Mutating a nanobody against a putative adenine-specific methylase

The target is a putative adenine-specific methylase, or possibly one domain of it, with this sequence: MSVHFSSKTDNWYTPQYIIDDVCEAYGLGWFELDACASKENAKADIFYTKEDNGLTKNWSAYDSVWCNPPYGREIGKWIKKAYEESLKGAWVCMLIPSRTDTKWWHDYVMKGDITFIKGRIKFGGSKNSAPFPSALVVFDKNKMENN

The binder is a nanobody that starts as: QVQLVESGGGLVQAGGSLRLSCAASGRTFSIGAMGWFRQAQGKEREFVATIYWRSGRTYYTNSVKGRFTISRDDATNTVYLQMNSLKPEDTAIYYCAAALRGSFFGYDDRSRYVYWGQGTQVTVSS

Co-folded model of the target and the binder:
């Protein structure tokens, strides 16, 4: 039985230490844009909410983009969007479930720089650790072209 | 290799204060976070506080929030733990610890901290 979760929950807030770890690993001071946020949990000063709909926005106007997308049926659209924006020059880091058996994993995630997170993340607002393993993927045009 | 040297421990009355210091030397450019763990007699080493190097963001275990403050001096690669309103429950050996960049463990996960000092005793008398 596969583990399912609703993209409707407000309890999947990214813990700040994940952001801190990515910034340390990649030499960033901060993220310029959070492409999929709520006002309460945005990880950048500039952010798109569910009402803004980050899928319709231009992310390549920003040097660094964070995206913790909804984990439901639409996740593939978010991953494709992040990849496409990176080809236009955005540096995009996504936090996603490690669903390596999916088409979007093979079509897009495999083109990025993947880090598998040890253990299960306790997302903000949740009492328990996530019932799924997580990965970070970085889409960076310069590294994808040079490789 | 990173070497960590703690100082500032001692005996203090309940309600008192101490300031611990930890100086890092060696390949310090590889450090992503530095912090403190403590081990009371007969117990496991537990997380106290940490500070991320680039962001300066701090994290604390709940029992010390509002009483302890972690800070750093970038120029000397030194981390400080200001401990106020000390309680007998704070009695422990305090260990300085450093985590490398690119480690994606939780900030309080002992496994992310690969360099450790020798420890400094803090004793809080009632």
């Amino acid at each position: 039985m596969s583990v399912h979760f609703s993209s409707k929950t407000d309890n999947w807030y990214t813990p700040q230490y994940i952001i801190d770890d990515v910034c340390e690993a990649y030499g960033l001071g901060w993220f310029e844009l959070d492409a999929c946020a709520s006002k309460e949990n945005a990880k950048a000063d500039i952010f798109y909410t569910k009402e803004d709909n980050g899928l319709t926005k231009n992310w390549s106007a920003y040097d660094s983009v964070w995206c913790n997308p909804p984990y439901g049926r639409e996740i593939g659209k978010w991953i494709k969007k992040a990849y496409e924006e990176s080809l236009k020059g955005a540096w995009v880091c996504m936090l996603i479930p490690s669903r390596t058996d999916t088409k979007w994993w093979h079509d897009y995630v495999m083109k990025g720089d993947i880090t598998f997170i040890k253990g299960r993340i306790k997302f903000g607002g949740s009492k328990n650790s996530a019932p799924f393993p997580s990965a970070l993927v970085v889409f960076d045009k310069n590294k994808m072209e040079n490789n | 290799q990173v070497q960590l040297v703690e100082s500032g421990g001692g005996l203090v009355q309940a309600g008192g204060s101490l300031r611990l210091s930890c100086a890092a030397s060696g390949r310090t450019f590889s450090i992503g976070a530095m912090g403190w763990f403590r081990q009371a007699q007969g117990k496991e080493r537990e997380f106290v506080a940490t500070i991320y190097w680039r962001s300066g963001r701090t994290y604390y275990t709940n029992s010390v929030k509002g009483r302890f403050t972690i800070s750093r001096d970038d120029a000397t690669n030194t981390v400080y733990l200001q401990m106020n309103s000390l309680k007998p429950e704070d009695t422990a050996i305090y260990y300085c610890a450093a985590a490398l960049r690119g480690s994606f463990f939780g900030y309080d996960d002992r496994s992310r901290y690969v360099y450790w000092g020798q420890g400094t005793q803090v004793t809080v008398s009632s």

The target's site combines a helical stretch (Gln16, Tyr17, Val22, Ala25 and the acidic Asp20, Asp21 and Glu24), strand residues Thr115 and Leu136, and a loop from Ile117 to Lys122. The nanobody initially meets it through CDR2 and CDR3. Numbering is sequential along each chain. Mutated residues always belong to the binder, and the residues they touch to the target.

Each variant is compared with the baseline, the best design so far. All structures and binding effects here come from computation, not experiment.

The first variant has tryptophan in place of Tyr52 and glycine in place of Trp53, both in CDR2. Tyr52 rests against Asp20 and Asp21 and hydrogen-bonds to the latter, while Trp53's backbone bonds to Glu24. The pair is predicted to weaken binding and is dropped. No reliable pose emerges, though tryptophan may be too bulky for position 52.

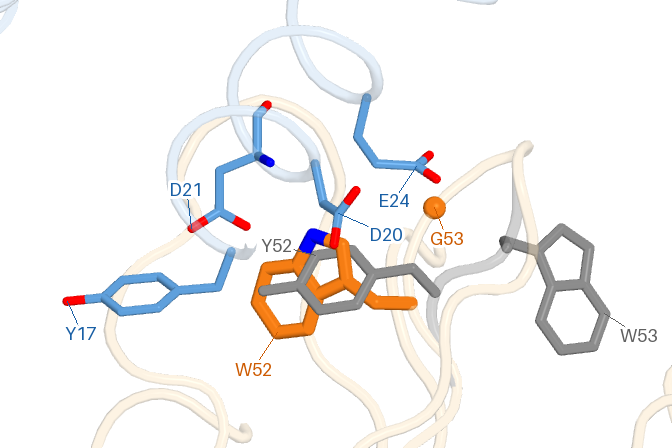
Tryptophan at 52 and glycine at 53 overlaid near target Asp20, Asp21 and Glu24, with old side chains gray, new ones orange and target residues blue. Here and below, any dashes link polar atoms that lie close in one sampled model; a bond that most other predictions lack is treated as absent in the text.

Next come serine in place of Arg57, glutamate in place of Ser103 and glutamine in place of Gly106. Arg57 touches Gln16 and forms a salt bridge with Asp20; in CDR3, Ser103 grazes Asp21 and Gly106 grazes Tyr17. This variant is predicted to bind more tightly and becomes the baseline. Ser57 hydrogen-bonds to Asp20, while Glu103 makes only glancing contact. Gln106 lies against Lys118, bonds to that residue's backbone, and reaches Asp21 through its own backbone. Elsewhere, binder Ser55 and Gly102 gain hydrogen bonds, Phe105 moves from target Lys118 to Glu24, and binder Arg112 loses its salt bridge. Glutamine may help by linking helix and loop, but its effect is not isolated.

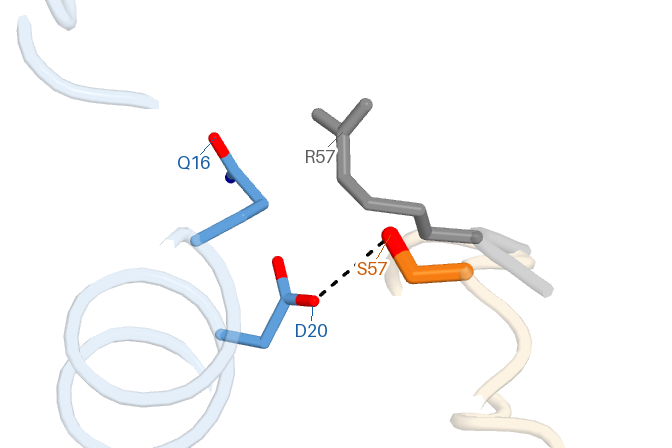
Serine in place of Arg57, beside target Gln16 and Asp20.

Asparagine in place of CDR1's Gly32 is then combined with arginine in place of Tyr52 and leucine in place of Glu103. Gly32 and Glu103 only brush the helix, whereas Tyr52 bonds to Asp21. These mutations are predicted to impair binding severely, so the baseline stands. The pose is uncertain, but a positive charge apparently does not guarantee a fit beside these acids.

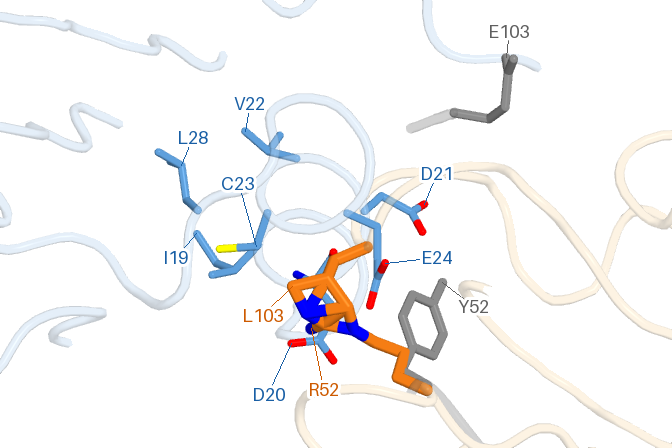
Arginine at 52 and leucine at 103 overlaid near target Asp20, Asp21 and Glu24.

Another variant puts isoleucine in place of Tyr59 and lysine in place of Gly102. Tyr59 leans on Tyr17 and hydrogen-bonds to its backbone and to Asp20; Gly102 bonds backbone to backbone with Glu24. The changes are predicted to destabilize the complex greatly and are discarded. Without a dependable pose, one can only infer that Tyr59's hydroxyl is missed or that lysine crowds a close backbone approach.

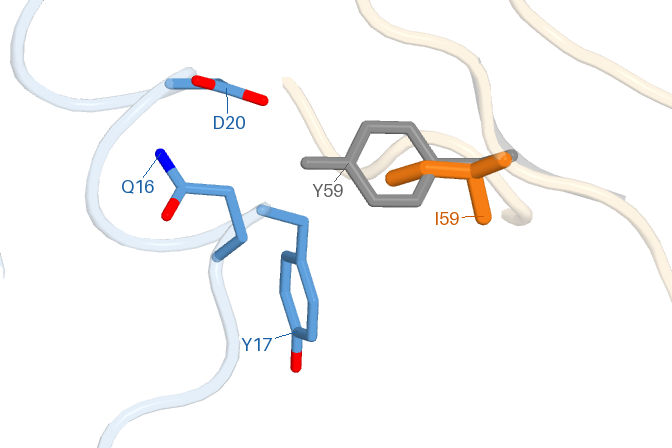
Isoleucine at 59 overlaid near target Gln16, Tyr17 and Asp20.

Within CDR3, leucine goes in place of Phe104, histidine in place of Phe105 and glycine in place of Gln106. Phe104 nestles against Asp21, Thr115, Ile117 and Leu136, Phe105 touches Glu24, and Gln106 holds Asp21 and Lys118. Much weaker binding is predicted, with no settled pose, and the baseline stays. The smaller side chains may leave the largely nonpolar patch and neighboring loop poorly covered.

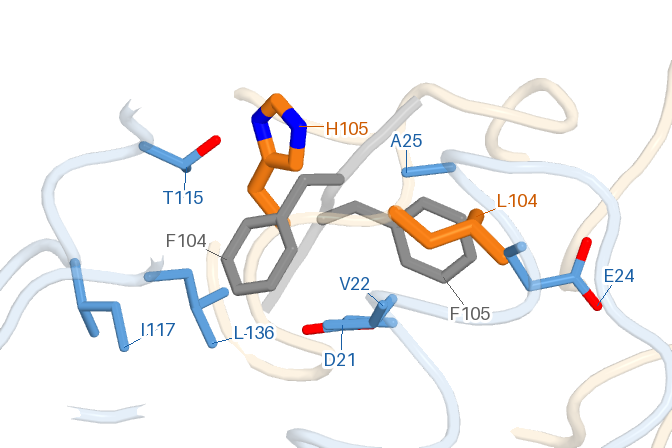
Leucine at 104 and histidine at 105 overlaid near target Glu24, Thr115, Ile117 and Leu136.

The next pair is phenylalanine in place of Tyr52 and glycine in place of Ser55. The old residues hydrogen-bond to Asp21 and Asp20, respectively. This is predicted to weaken binding sharply and is not kept. The binder cannot be placed reliably, but losing both hydroxyls together plausibly leaves the aspartates short of partners.

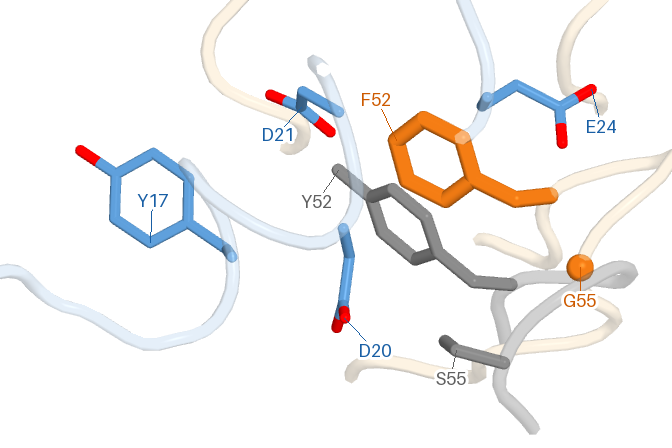
Phenylalanine at 52 and glycine at 55, near target Asp20 and Asp21.

Asparagine in place of Ser57 comes with serine in place of Phe104. Ser57 bonds to Asp20, and Phe104 covers the patch around Leu136. The variant is predicted to bind far more weakly and is set aside. Its geometry is unresolved, though a small polar serine seems a poor substitute for a ring that buries nonpolar surface.

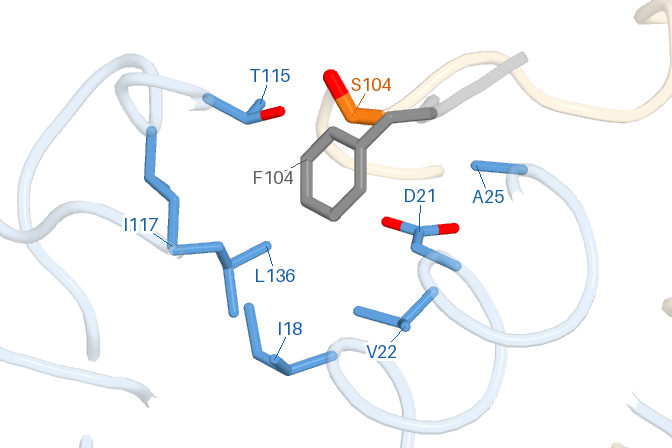
Serine at 104 overlaid near target Val22, Thr115, Ile117 and Leu136.

Now leucine goes in place of Gly32, glutamine in place of Tyr52 and arginine in place of Ser111. Gly32 skims Glu24, Ser111 skims Lys118, and Tyr52 sits on both aspartates. A large loss of binding is predicted, leaving the baseline unchanged. No trustworthy pose results; glutamine may lack the ring's packing, and Lys118 may repel arginine.

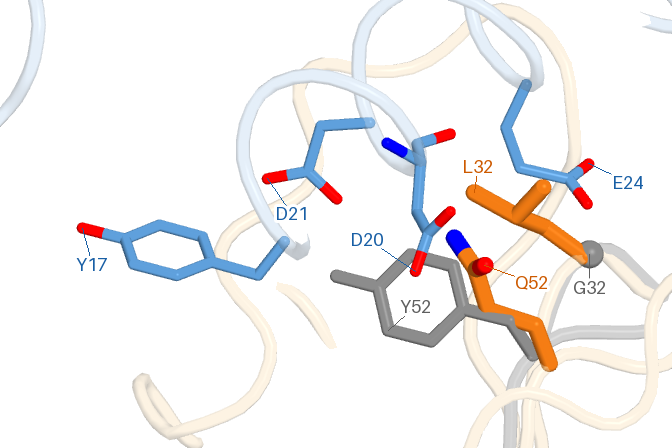
Glutamine at 52 and leucine at 32 overlaid near target Asp20, Asp21 and Glu24.

Serine in place of Tyr52 is paired with lysine in place of Arg101. Tyr52 contacts both aspartates, while Arg101 only lightly touches Glu24 here. The pair is predicted to impair binding heavily and is dropped. Although the pose is unclear, serine's hydroxyl probably cannot reach as far as tyrosine's.

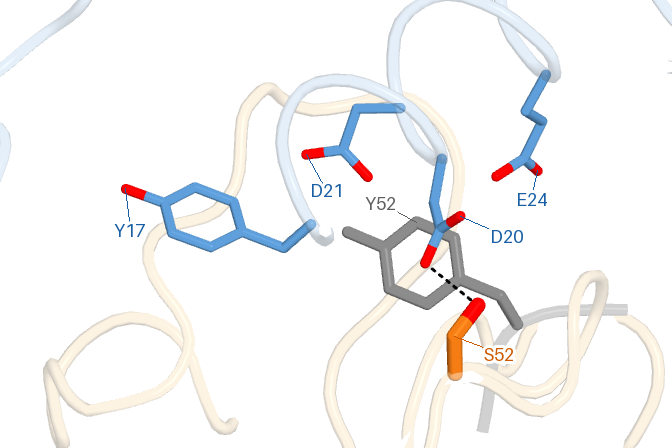
Serine in place of Tyr52, near target Asp20 and Asp21.

The following variant has tyrosine in place of Ser57, phenylalanine in place of Gly102 and leucine in place of Tyr107. The old residues contact Asp20, Glu24 and Tyr17, respectively. It is predicted to destabilize the complex markedly, gives no convincing pose, and is discarded. The added rings may crowd the helix, while leucine may cover Tyr17 less well.

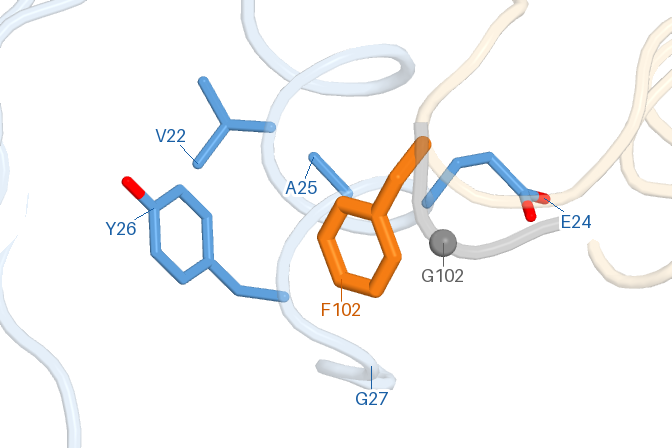
Phenylalanine at 102 overlaid near target Glu24 and Ala25.

Isoleucine in place of Tyr59 now accompanies glutamate in place of Phe105. Tyr59 bonds to Tyr17 and Asp20, and Phe105 lies against Glu24. Binding is predicted to be far weaker, and the baseline holds. The placement is doubtful, but lost hydrogen bonds and an acid beside Glu24 could both contribute.

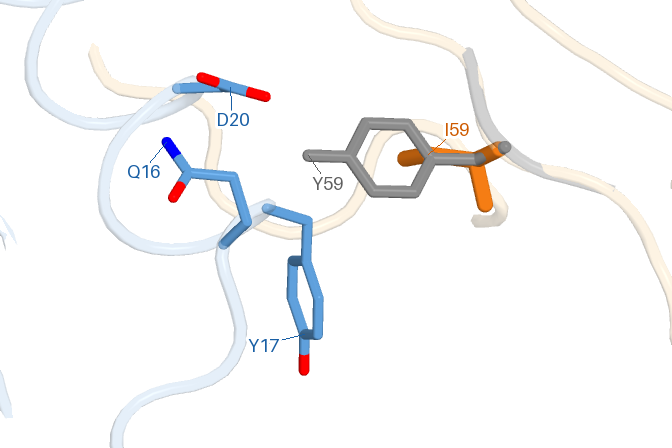
Isoleucine in place of Tyr59, overlaid beside target Tyr17 and Asp20.

Next is glycine in place of both Trp53 and Phe105. Trp53 now only grazes Glu24, and Phe105 rests on it. Together they are predicted to improve binding, and both are carried forward. The backbones of Gly53 and Gly105 hydrogen-bond to Glu24 and Asp21, respectively. Binder Tyr59 gains packing against Asp20, Phe104 reaches Ala25 and Gln106 bonds to Tyr17, although Tyr52 lets go of Asp21 and Gly102 loses its bond to Glu24. Removing the rings may let the loops settle against the helix. Gly53 also appeared in the first variant, so that setback may reflect Trp52 or the different surroundings.

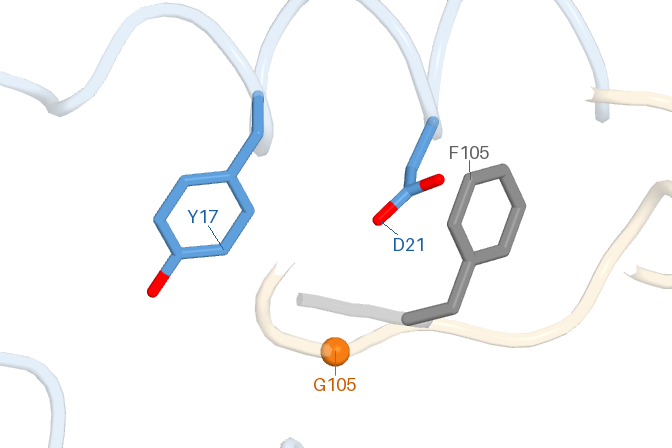
Glycine in place of Phe105 near target Tyr17 and Asp21, with the old binder overlaid on the new pose.

On this baseline come tryptophan in place of Gly32, aspartate in place of Ser55 and glycine in place of Arg112. Gly32 brushes Glu24, Ser55 bonds to Asp20, and Arg112 again forms a salt bridge with Asp21. The set is predicted to weaken binding greatly and is dropped. No clear pose is found, but adding an acid and removing a base probably suits the acidic helix poorly.

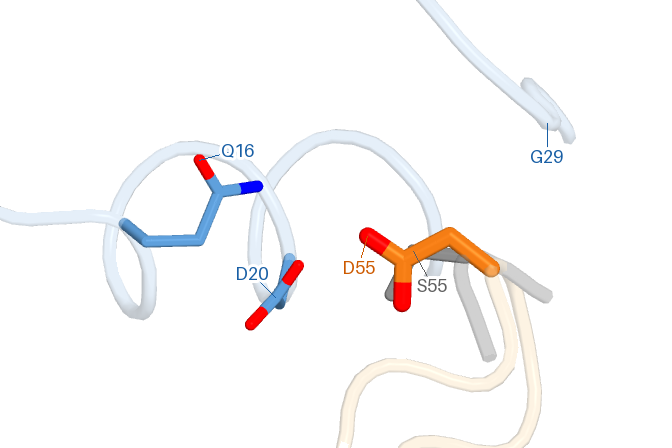
Aspartate at 55 overlaid near target Gln16, Asp20 and Gly29.

Another combination is tryptophan in place of Gly53, glycine in place of Glu103 and proline in place of Gln106. Gly53 bonds to Glu24, Glu103 skims Asp21, and Gln106 touches and bonds to Tyr17. It is predicted to bind much more weakly and is not retained. The arrangement is uncertain; proline, which donates no hydrogen bond and restricts the backbone, may distort CDR3.

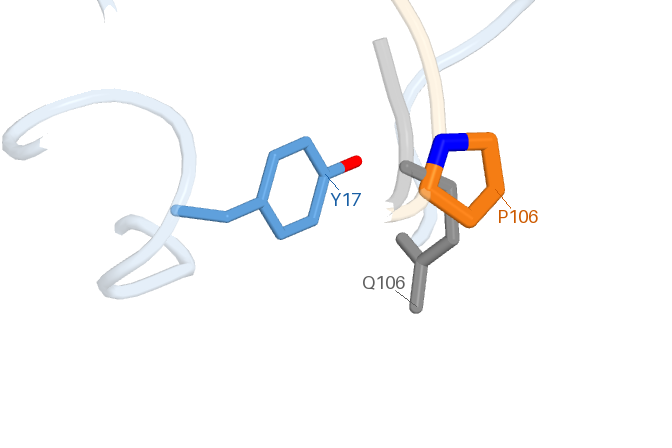
Proline at 106 overlaid near target Tyr17.

Arginine in place of Gly32 is then paired with glutamate in place of Ser111. Gly32 scarcely reaches Glu24, and Ser111 has no consistent contact. The pair is predicted to stabilize the complex and joins the baseline. Arg32 forms salt bridges with Asp21 and Glu24, and Glu111 forms one with Lys118. The pose shifts: binder Tyr52 regains Asp21 and touches Tyr17, while Gly53 and Arg54 release Glu24. Matching charges on helix and loop is the likely benefit, though neither mutation is tested alone.

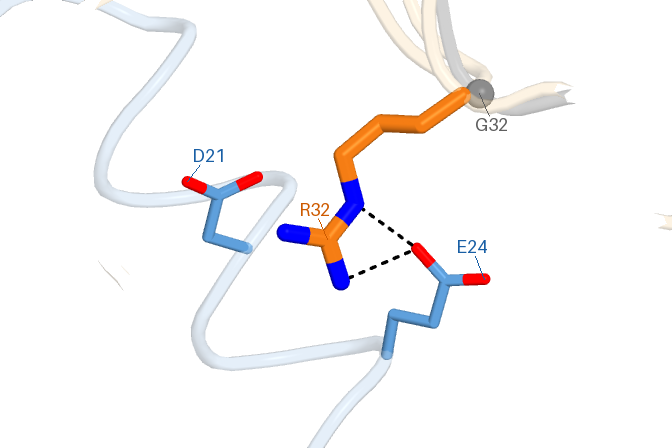
Arginine in place of Gly32 near target Asp21 and Glu24, with the old binder overlaid on the new pose.

A further variant has tryptophan in place of Tyr52, lysine in place of Arg101 and glutamate in place of Arg110. Tyr52 contacts Tyr17 and both aspartates, Arg101 forms a salt bridge with Glu24, and Arg110 has no lasting partner. It is predicted to impair binding severely and is discarded. With no reliable pose, crowding at position 52 is again only a plausible explanation.

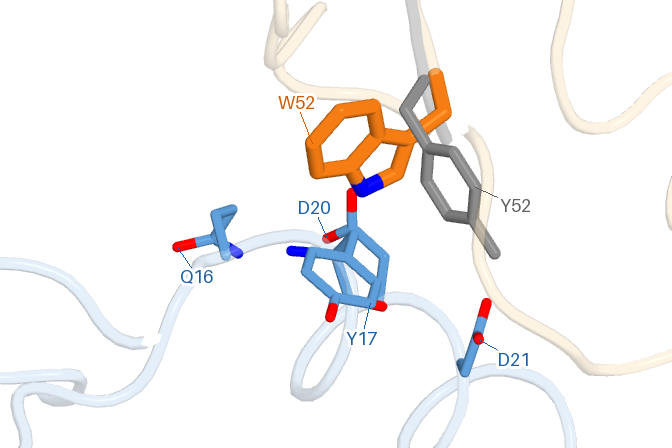
Tryptophan at 52 overlaid near target Tyr17, Asp20 and Asp21.

The best design carries Arg32, Gly53, Ser57, Glu103, Gly105, Gln106 and Glu111. It has a confidently modelled interface and is predicted to bind far more tightly than the start: QVQLVESGGGLVQAGGSLRLSCAASGRTFSIRAMGWFRQAQGKEREFVATIYGRSGSTYYTNSVKGRFTISRDDATNTVYLQMNSLKPEDTAIYYCAAALRGEFGQYDDRERYVYWGQGTQVTVSS

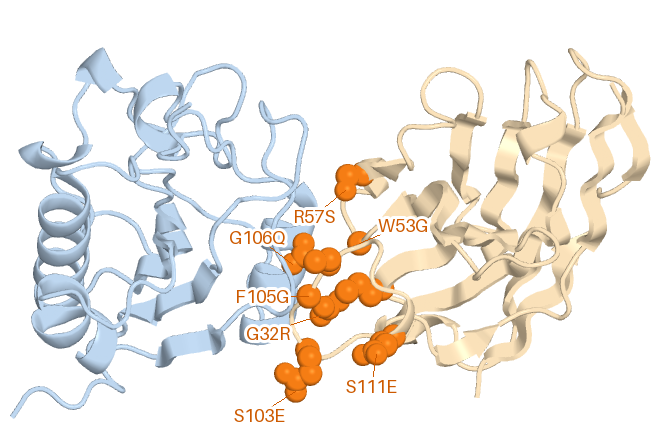
The final complex, with the target pale blue, the binder pale orange and side chains that differ from the start as orange spheres.

The predictions favor a binder that matches charge locally. Its Arg32, Arg101 and Arg112 face target Asp21 and Glu24, while its Asp108, Asp109 and Glu111 face target Lys118 and Lys122. They also favor tyrosines at 52 and 59 for packing and hydrogen bonds along the helix, phenylalanine at 104 on the nonpolar patch, and glutamine at 106 and tyrosine at 107 between target Tyr17 and the loop. Small residues suit the close approaches, with serine at 55 and 57 and glycine at 53, 102 and 105.

Because the mutations come in groups, each preference is an inference. Still, the predictions argue against replacing binder Tyr52 or Tyr59, shrinking Phe104, enlarging Gly102, putting proline at 106, or placing acids at 55 or 105, next to the target's own.